The binder covered a surface of a bacterial protein tyrosine phosphatase that was built mostly from loops, with a few helical residues alongside. Exposed aromatic and aliphatic side chains lay there among charges of both signs, and a 66-residue minibinder met them with its second and third helices. Every structure and outcome described here was a computational prediction, and none came from an assay.

Target sequence: MSSKEIDIDEITETPFDRSYWADHEHLLAGCYPGDIDPELARKKITYLLRYGIRHIINLMEEGERDRYYNEFAPYENTLKKAAESLKVDVTCNRHPIKDFGIAPPEKIREILDEIDAKVSEGKRVYIHCWGGIGRTGMIVGCYLVRHGYADGASVIDKLKELRANISNGFIASPESAMQKEVVKNWKFGE

Starting binder sequence: MEPREVVDIMVEVSPTLDDDEIDDLYGILKDIIVAMVESGELTEEEGRELLEELLDEYDEARAAAQ

Structure prediction before any mutation:
Amino acid sequence: MSSKEIDIDEITETPFDRSYWADHEHLLAGCYPGDIDPELARKKITYLLRYGIRHIINLMEEGERDRYYNEFAPYENTLKKAAESLKVDVTCNRHPIKDFGIAPPEKIREILDEIDAKVSEGKRVYIHCWGGIGRTGMIVGCYLVRHGYADGASVIDKLKELRANISNGFIASPESAMQKEVVKNWKFGE
Amino acid sequence: MEPREVVDIMVEVSPTLDDDEIDDLYGILKDIIVAMVESGELTEEEGRELLEELLDEYDEARAAAQ
Repeated sequence: MSSKEIDIDEITETPFDRSYWADHEHLLAGCYPGDIDPELARKKITYLLRYGIRHIINLMEEGERDRYYNEFAPYENTLKKAAESLKVDVTCNRHPIKDFGIAPPEKIREILDEIDAKVSEGKRVYIHCWGGIGRTGMIVGCYLVRHGYADGASVIDKLKELRANISNGFIASPESAMQKEVVKNWKFGE
Repeated sequence: MEPREVVDIMVEVSPTLDDDEIDDLYGILKDIIVAMVESGELTEEEGRELLEELLDEYDEARAAAQ
């Protein structure tokens, strides 16, 4: 019997605030895991890997800026270094969605298929946008409906439940009316 | 500023803005509401309600812009 794995005693424990387990053991969702402070970025990225994350899906557009027009610091080099230090492999893929926007159903299915494929390989997945609320909530909502953890009538309440204990959990997820309509109209198995 | 003024700013300013500027304004106003909740000026329930009002006005502004 191996005892080498990090003990995550409670399934609800997460590597940092503004992240939540959308599907225990499979899908973690949340905020941008980089930081302008390189030490904080390294810490957050290392914790993702220690929590078993081996694939990251980034929903942000290239060159996206905060509302004060600062570019978000890239975390890919930090991720590579942390993975080398922990002697694990990790991959990252970008599926850009405009902030406050939606994606066509085929793009959403592509992202969900990517999550499912990585999970079938035994990998945990982290999915994020900037705040982990709008774009992330839309994809997570569709994931929950695809897998039968919710349906169109219950998915918004399910997201609220999953986000109940994080600091930004009082903010409805997803955000815009169009994003909410995407998840409410999603169907089991899609 | 008073919490209600956050929503009023969206209503008053957004007609002069394009889609990207409306998105930016929403982001700024959301951050202000979040800061009010974090400081204790608003409860989480009050913040949620105010954010819902802000989102309604944002959705209307985006629809009116195009």

In the starting model, helix 2 laid D23 and Y26 against the target's F100. Its D20, K30, D31 and E38 formed salt bridges with the target's K98, E175, R67 and R18, respectively, and Y26 also hydrogen-bonded to E175. The binder's V37, E44 and L51 rested on the target's F170, while D59 reached the backbone of the target's A177. Each candidate was made from the incumbent, the best design up to that point, and compared with it.

The first candidate combined G27→R in helix 2 with G47→A in helix 3, and it was a better predicted binder. G27 had made no steady contact, whereas the arginine formed a salt bridge with the target's D99 and lay against F100. G47 had only grazed the target's F170, and the alanine's methyl group now rested on that ring. Elsewhere, the binder's E38 lost its bridge to R18. Both replacements filled space, and both residues generally suit a helix better than glycine does, so neither could be given the credit alone. Both were carried forward.

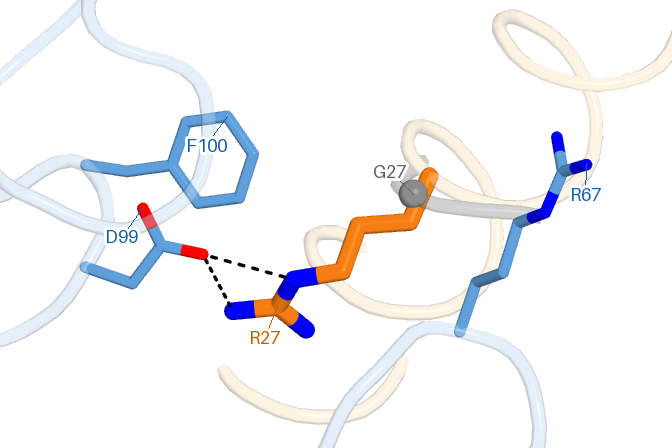
G27→R beside the target's R67, D99 and F100, with the old side chain in gray, the new one in orange and target residues in blue. The close-ups each come from a single predicted structure, whose polar contacts are dashed; the text follows the consensus of the predictions, so the two can differ.

E44→K, in helix 3, came out ahead in the prediction and joined the incumbent. Glutamate and lysine both lay against the target's F170, so the contacts did not explain the gain. One possibility was that a positive charge sat more comfortably near an aromatic ring and backbone carbonyls, or on a binder already rich in acidic residues.

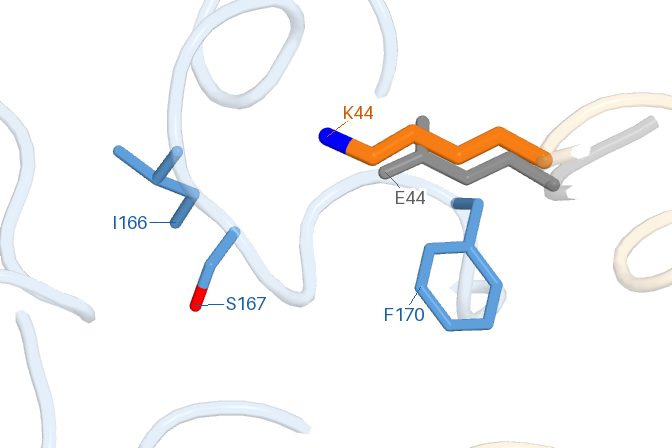
E44→K with the target's I166, S167 and F170.

Next came K30→Y in helix 2 together with Y58→F in helix 3, a pair that underperformed badly in silico. The tyrosine at 30 leaned on the target's I171 but gave up the lysine's salt bridge with E175, and the binder's Y26 lost its hydrogen bond to that same glutamate. Position 58 stayed against the target's F100 with either ring. Stripping an acidic group of its polar partners seemed the likelier cause, although this candidate could not separate the two replacements.

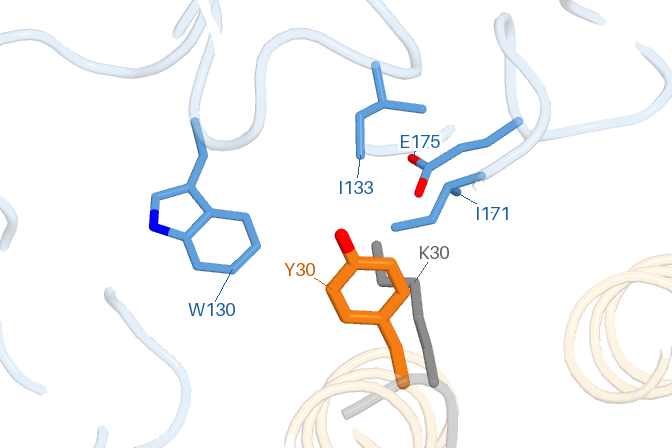
K30→Y with the target's W130, I133, I171 and E175.

L55→F and Y58→P, both in helix 3, gave a far poorer predicted binder. L55 had rested on the target's E175, and the larger phenylalanine reached F100 as well. The proline, however, kept no steady contact where Y58 had met F100. The binder's Y26 also lost its hydrogen bond to E175, and L51 came away from F170. Proline lacks the amide hydrogen that a helix needs, so distortion of helix 3 was a reasonable inference, though crowding by F55 could have contributed.

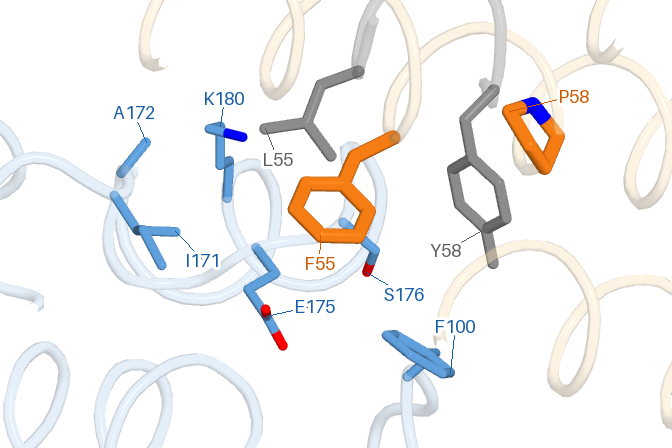
L55→F and Y58→P with the target's F100, I171, A172, E175, S176 and K180.

On its own, K30→F came out behind in the prediction. Like the tyrosine before it, the phenylalanine traded the salt bridge with the target's E175 for contact with I171, and the hydrogen bond from the binder's Y26 again disappeared. In helix 3, D59 also lost its hold on the target's A177. Both aromatic residues at position 30 had now accompanied a decline, suggesting that added hydrophobic contact was poor compensation for a positive charge beside E175.

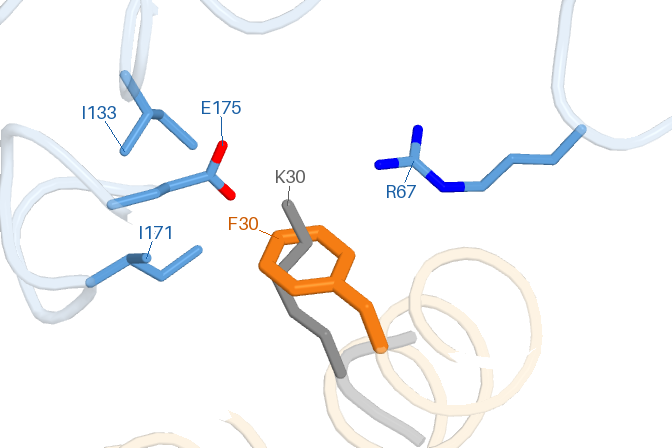
K30→F with the target's R67, I133, I171 and E175.

A candidate carrying Y26→V in helix 2 and D59→Y in helix 3 finished about level with the incumbent in the prediction. Neither new side chain touched the target steadily, so Y26's contacts with F100 and E175 and D59's with A177 were gone. The binder shifted its pose. Its R27, I33 and V34 found the target's W130, F170 and N168, respectively, while L51 left F170, L55 left E175, and R48 moved away from the like charge of K160. The new arrangement apparently offset the losses, and the incumbent was retained.

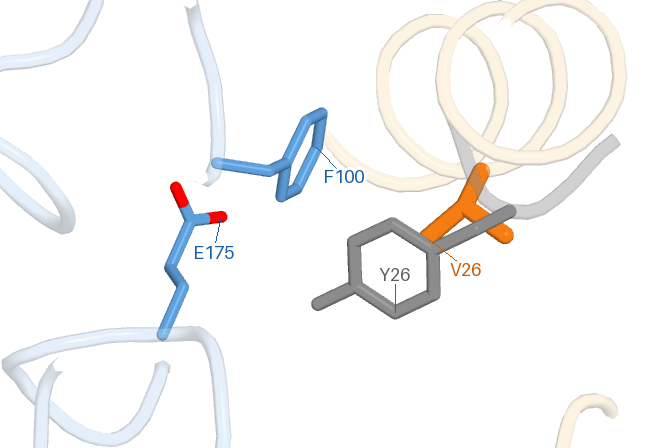
Y26→V with the target's F100 and E175.

The pairing of Y26→F with K44→A, in helices 2 and 3, was predicted to be severely damaging. The binder could no longer be placed with confidence, leaving no new contacts to interpret. Phenylalanine lacked the hydroxyl that had bonded to the target's E175, and alanine lacked the charge and length of the lysine that had lain on F170. Either or both might have mattered, but the preceding candidate had managed without that hydroxyl, so it could not be called indispensable.

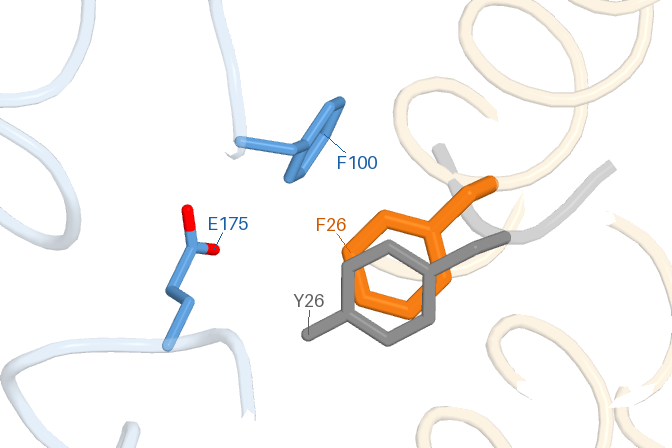
Y26→F with the target's F100 and E175.

With R48→D in helix 3, the design fell far behind in the prediction. The arginine had sat near the target's K160, another positive charge, so an aspartate might have looked like a remedy. Yet R48 had also rested on F170 in the incumbent, and with aspartate no reliable pose emerged. Perhaps the long side chain's contact with the ring outweighed any repulsion, or the acidic binder could ill afford another negative charge.

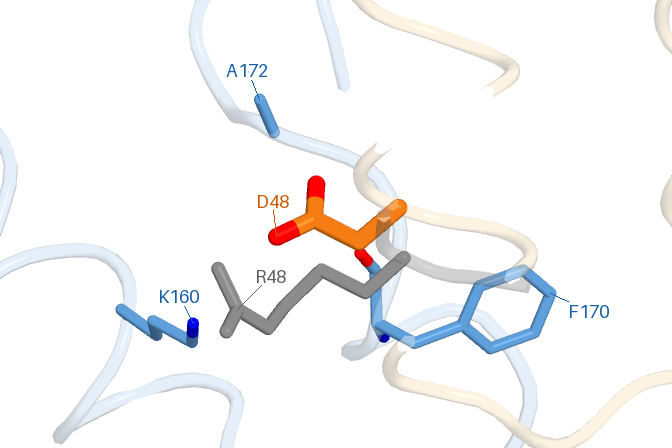
R48→D with the target's K160, F170 and A172.

Y58→F, this time alone, outperformed the incumbent in silico and was kept. Both rings lay against the target's F100, so the contacts showed no clear cause. The only chemical difference was the hydroxyl, which may have been costly to shield from water without a partner. This result also pointed to K30→Y as the probable source of the large decline when the two had been combined.

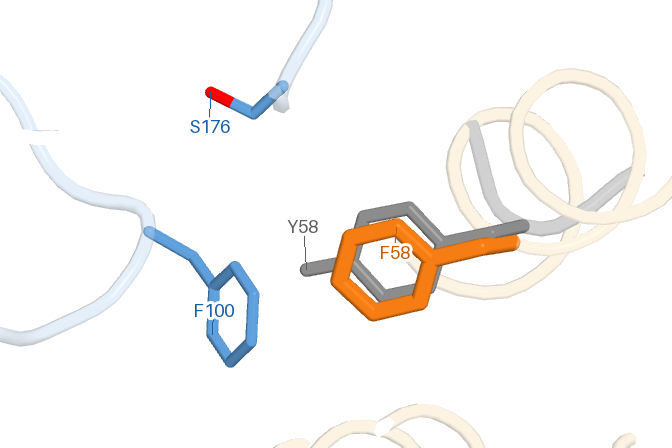
Y58→F with the target's F100 and S176.

L51→M and R62→K, both in helix 3, were together predicted to be advantageous and passed into the incumbent. Methionine kept the leucine's contacts with the target's F170 and I171, while lysine lost even the faint contact that R62 had made with F100. In helix 2, I33 came to rest on F170 and E38 regained its salt bridge with R18. A flexible, unbranched methionine may have let the helices settle more closely, but its share of the gain was not isolated.

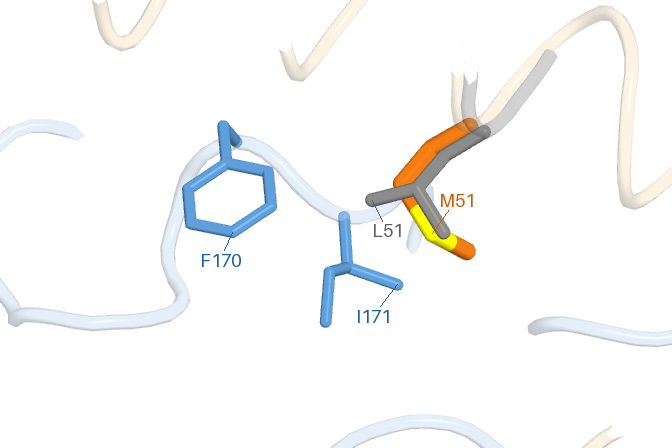
L51→M with the target's F170 and I171.

In helix 2, I28→T was predicted to be tolerated, with no real gain or loss. The isoleucine had leaned on the target's R67, and the smaller, more polar threonine made no steady contact. That interaction therefore seemed to contribute little, perhaps because the binder's D31 already engaged R67. Isoleucine remained in the incumbent.

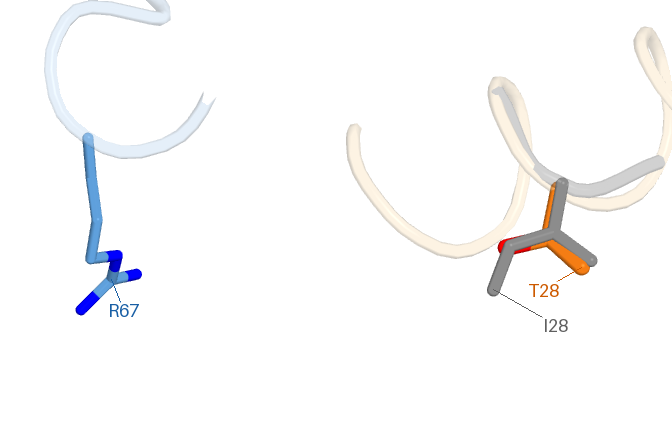
I28→T with the target's R67.

D24→K, also in helix 2, left predicted binding essentially unchanged. The aspartate had hydrogen-bonded to the target's Y69, and the lysine did so too while lying against the ring. A tyrosine hydroxyl can either donate or accept a hydrogen bond, which may explain why opposite charges served equally well. The replacement was not adopted.

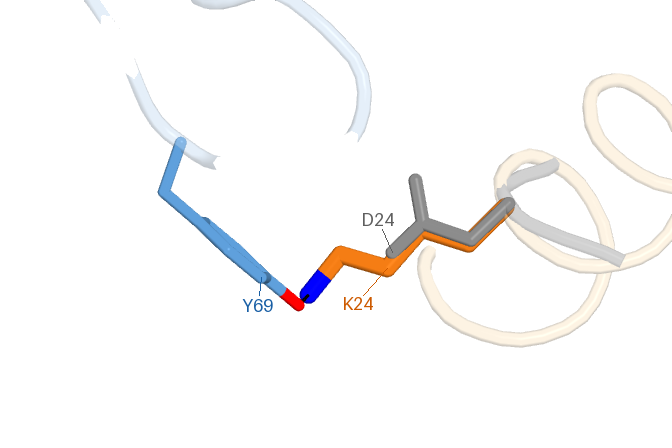
D24→K with the target's Y69.

K44→H in helix 3 neither outperformed nor underperformed the incumbent in silico. By this stage, K44 was hydrogen-bonding to the backbone of the target's I166 as well as resting on F170. Histidine lost that bond, kept F170 and added contact with S167. The exchange appeared to be even, suggesting that a full positive charge was not required here, and the lysine stayed.

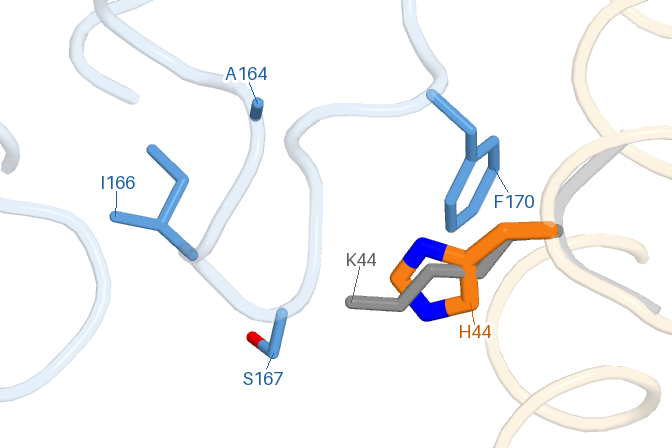
K44→H with the target's A164, I166, S167 and F170.

Changing helix 3 by M51→F produced a poorer predicted binder. The phenylalanine touched the target's F170 and I171 just as methionine had, so the contacts alone gave no explanation. Since leucine and methionine had both been accommodated, a broad, rigid ring may simply have fitted this space less well.

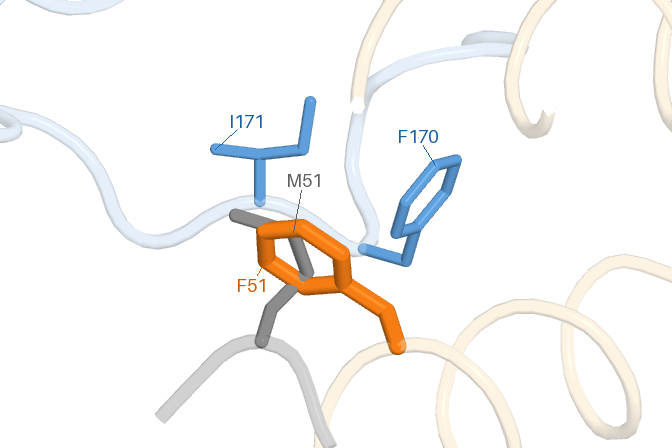
M51→F with the target's F170 and I171.

D23→K in helix 2, combined with K44→N in helix 3, underperformed in silico. Position 23 still lay against the target's F100, although its charge was reversed near a loop bearing both K98 and D99. The short asparagine lost the bond to the backbone of I166 and only brushed F170. Because histidine had shed the same bond without penalty, thinner coverage of F170 was a plausible cause, but an effect of D23→K could not be excluded.

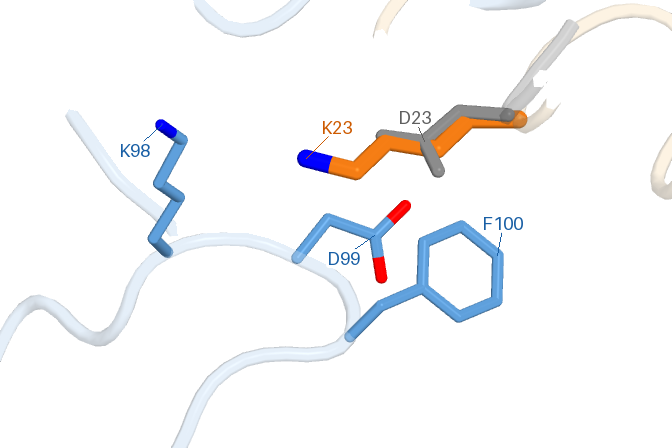
D23→K with the target's K98, D99 and F100.

The best design overall carried G27→R, E44→K, G47→A, L51→M, Y58→F and R62→K. It was a far better predicted binder than the starting design, and its interface was modelled with confidence.

Final binder sequence: MEPREVVDIMVEVSPTLDDDEIDDLYRILKDIIVAMVESGELTKEEARELMEELLDEFDEAKAAAQ

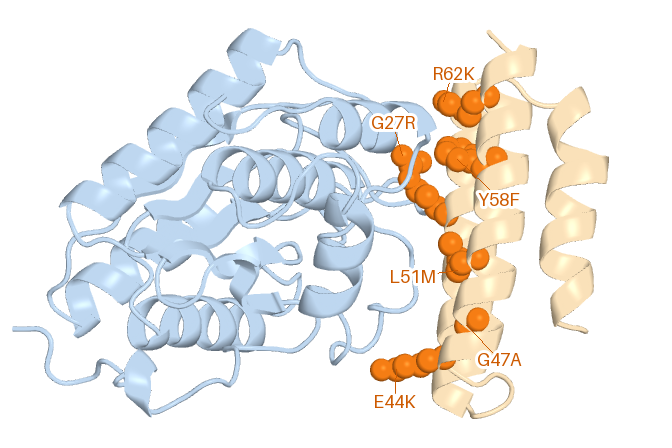
The whole final complex, with the target in pale blue, the binder in pale orange and the side chains that differ from the start as orange spheres.

Taken together, the predictions favored a binder that covered the target's exposed phenylalanines and paired with the charges around them. Around F170, the binder used I33, V37, a small alanine at 47, a long arginine at 48, and lysine or histidine at 44, with a flexible methionine at 51 also reaching I171. Against F100, the predictions favored phenylalanine over tyrosine at 58, in the company of D23, Y26 and an arginine at 27 that also paired with D99. For E175, they favored lysine at 30, supported in this pose by the hydroxyl of Y26. The binder's acidic D20, D31 and E38 met K98, R67 and R18, though they were never varied, while positions 24 and 28 accepted the alternatives tried.

The predictions argued against aromatic residues at 30, phenylalanine at 51, and aspartate at 48 despite the target's nearby K160. More tentatively, since these were tried only alongside other replacements, they disfavored proline within helix 3 and short side chains at 44.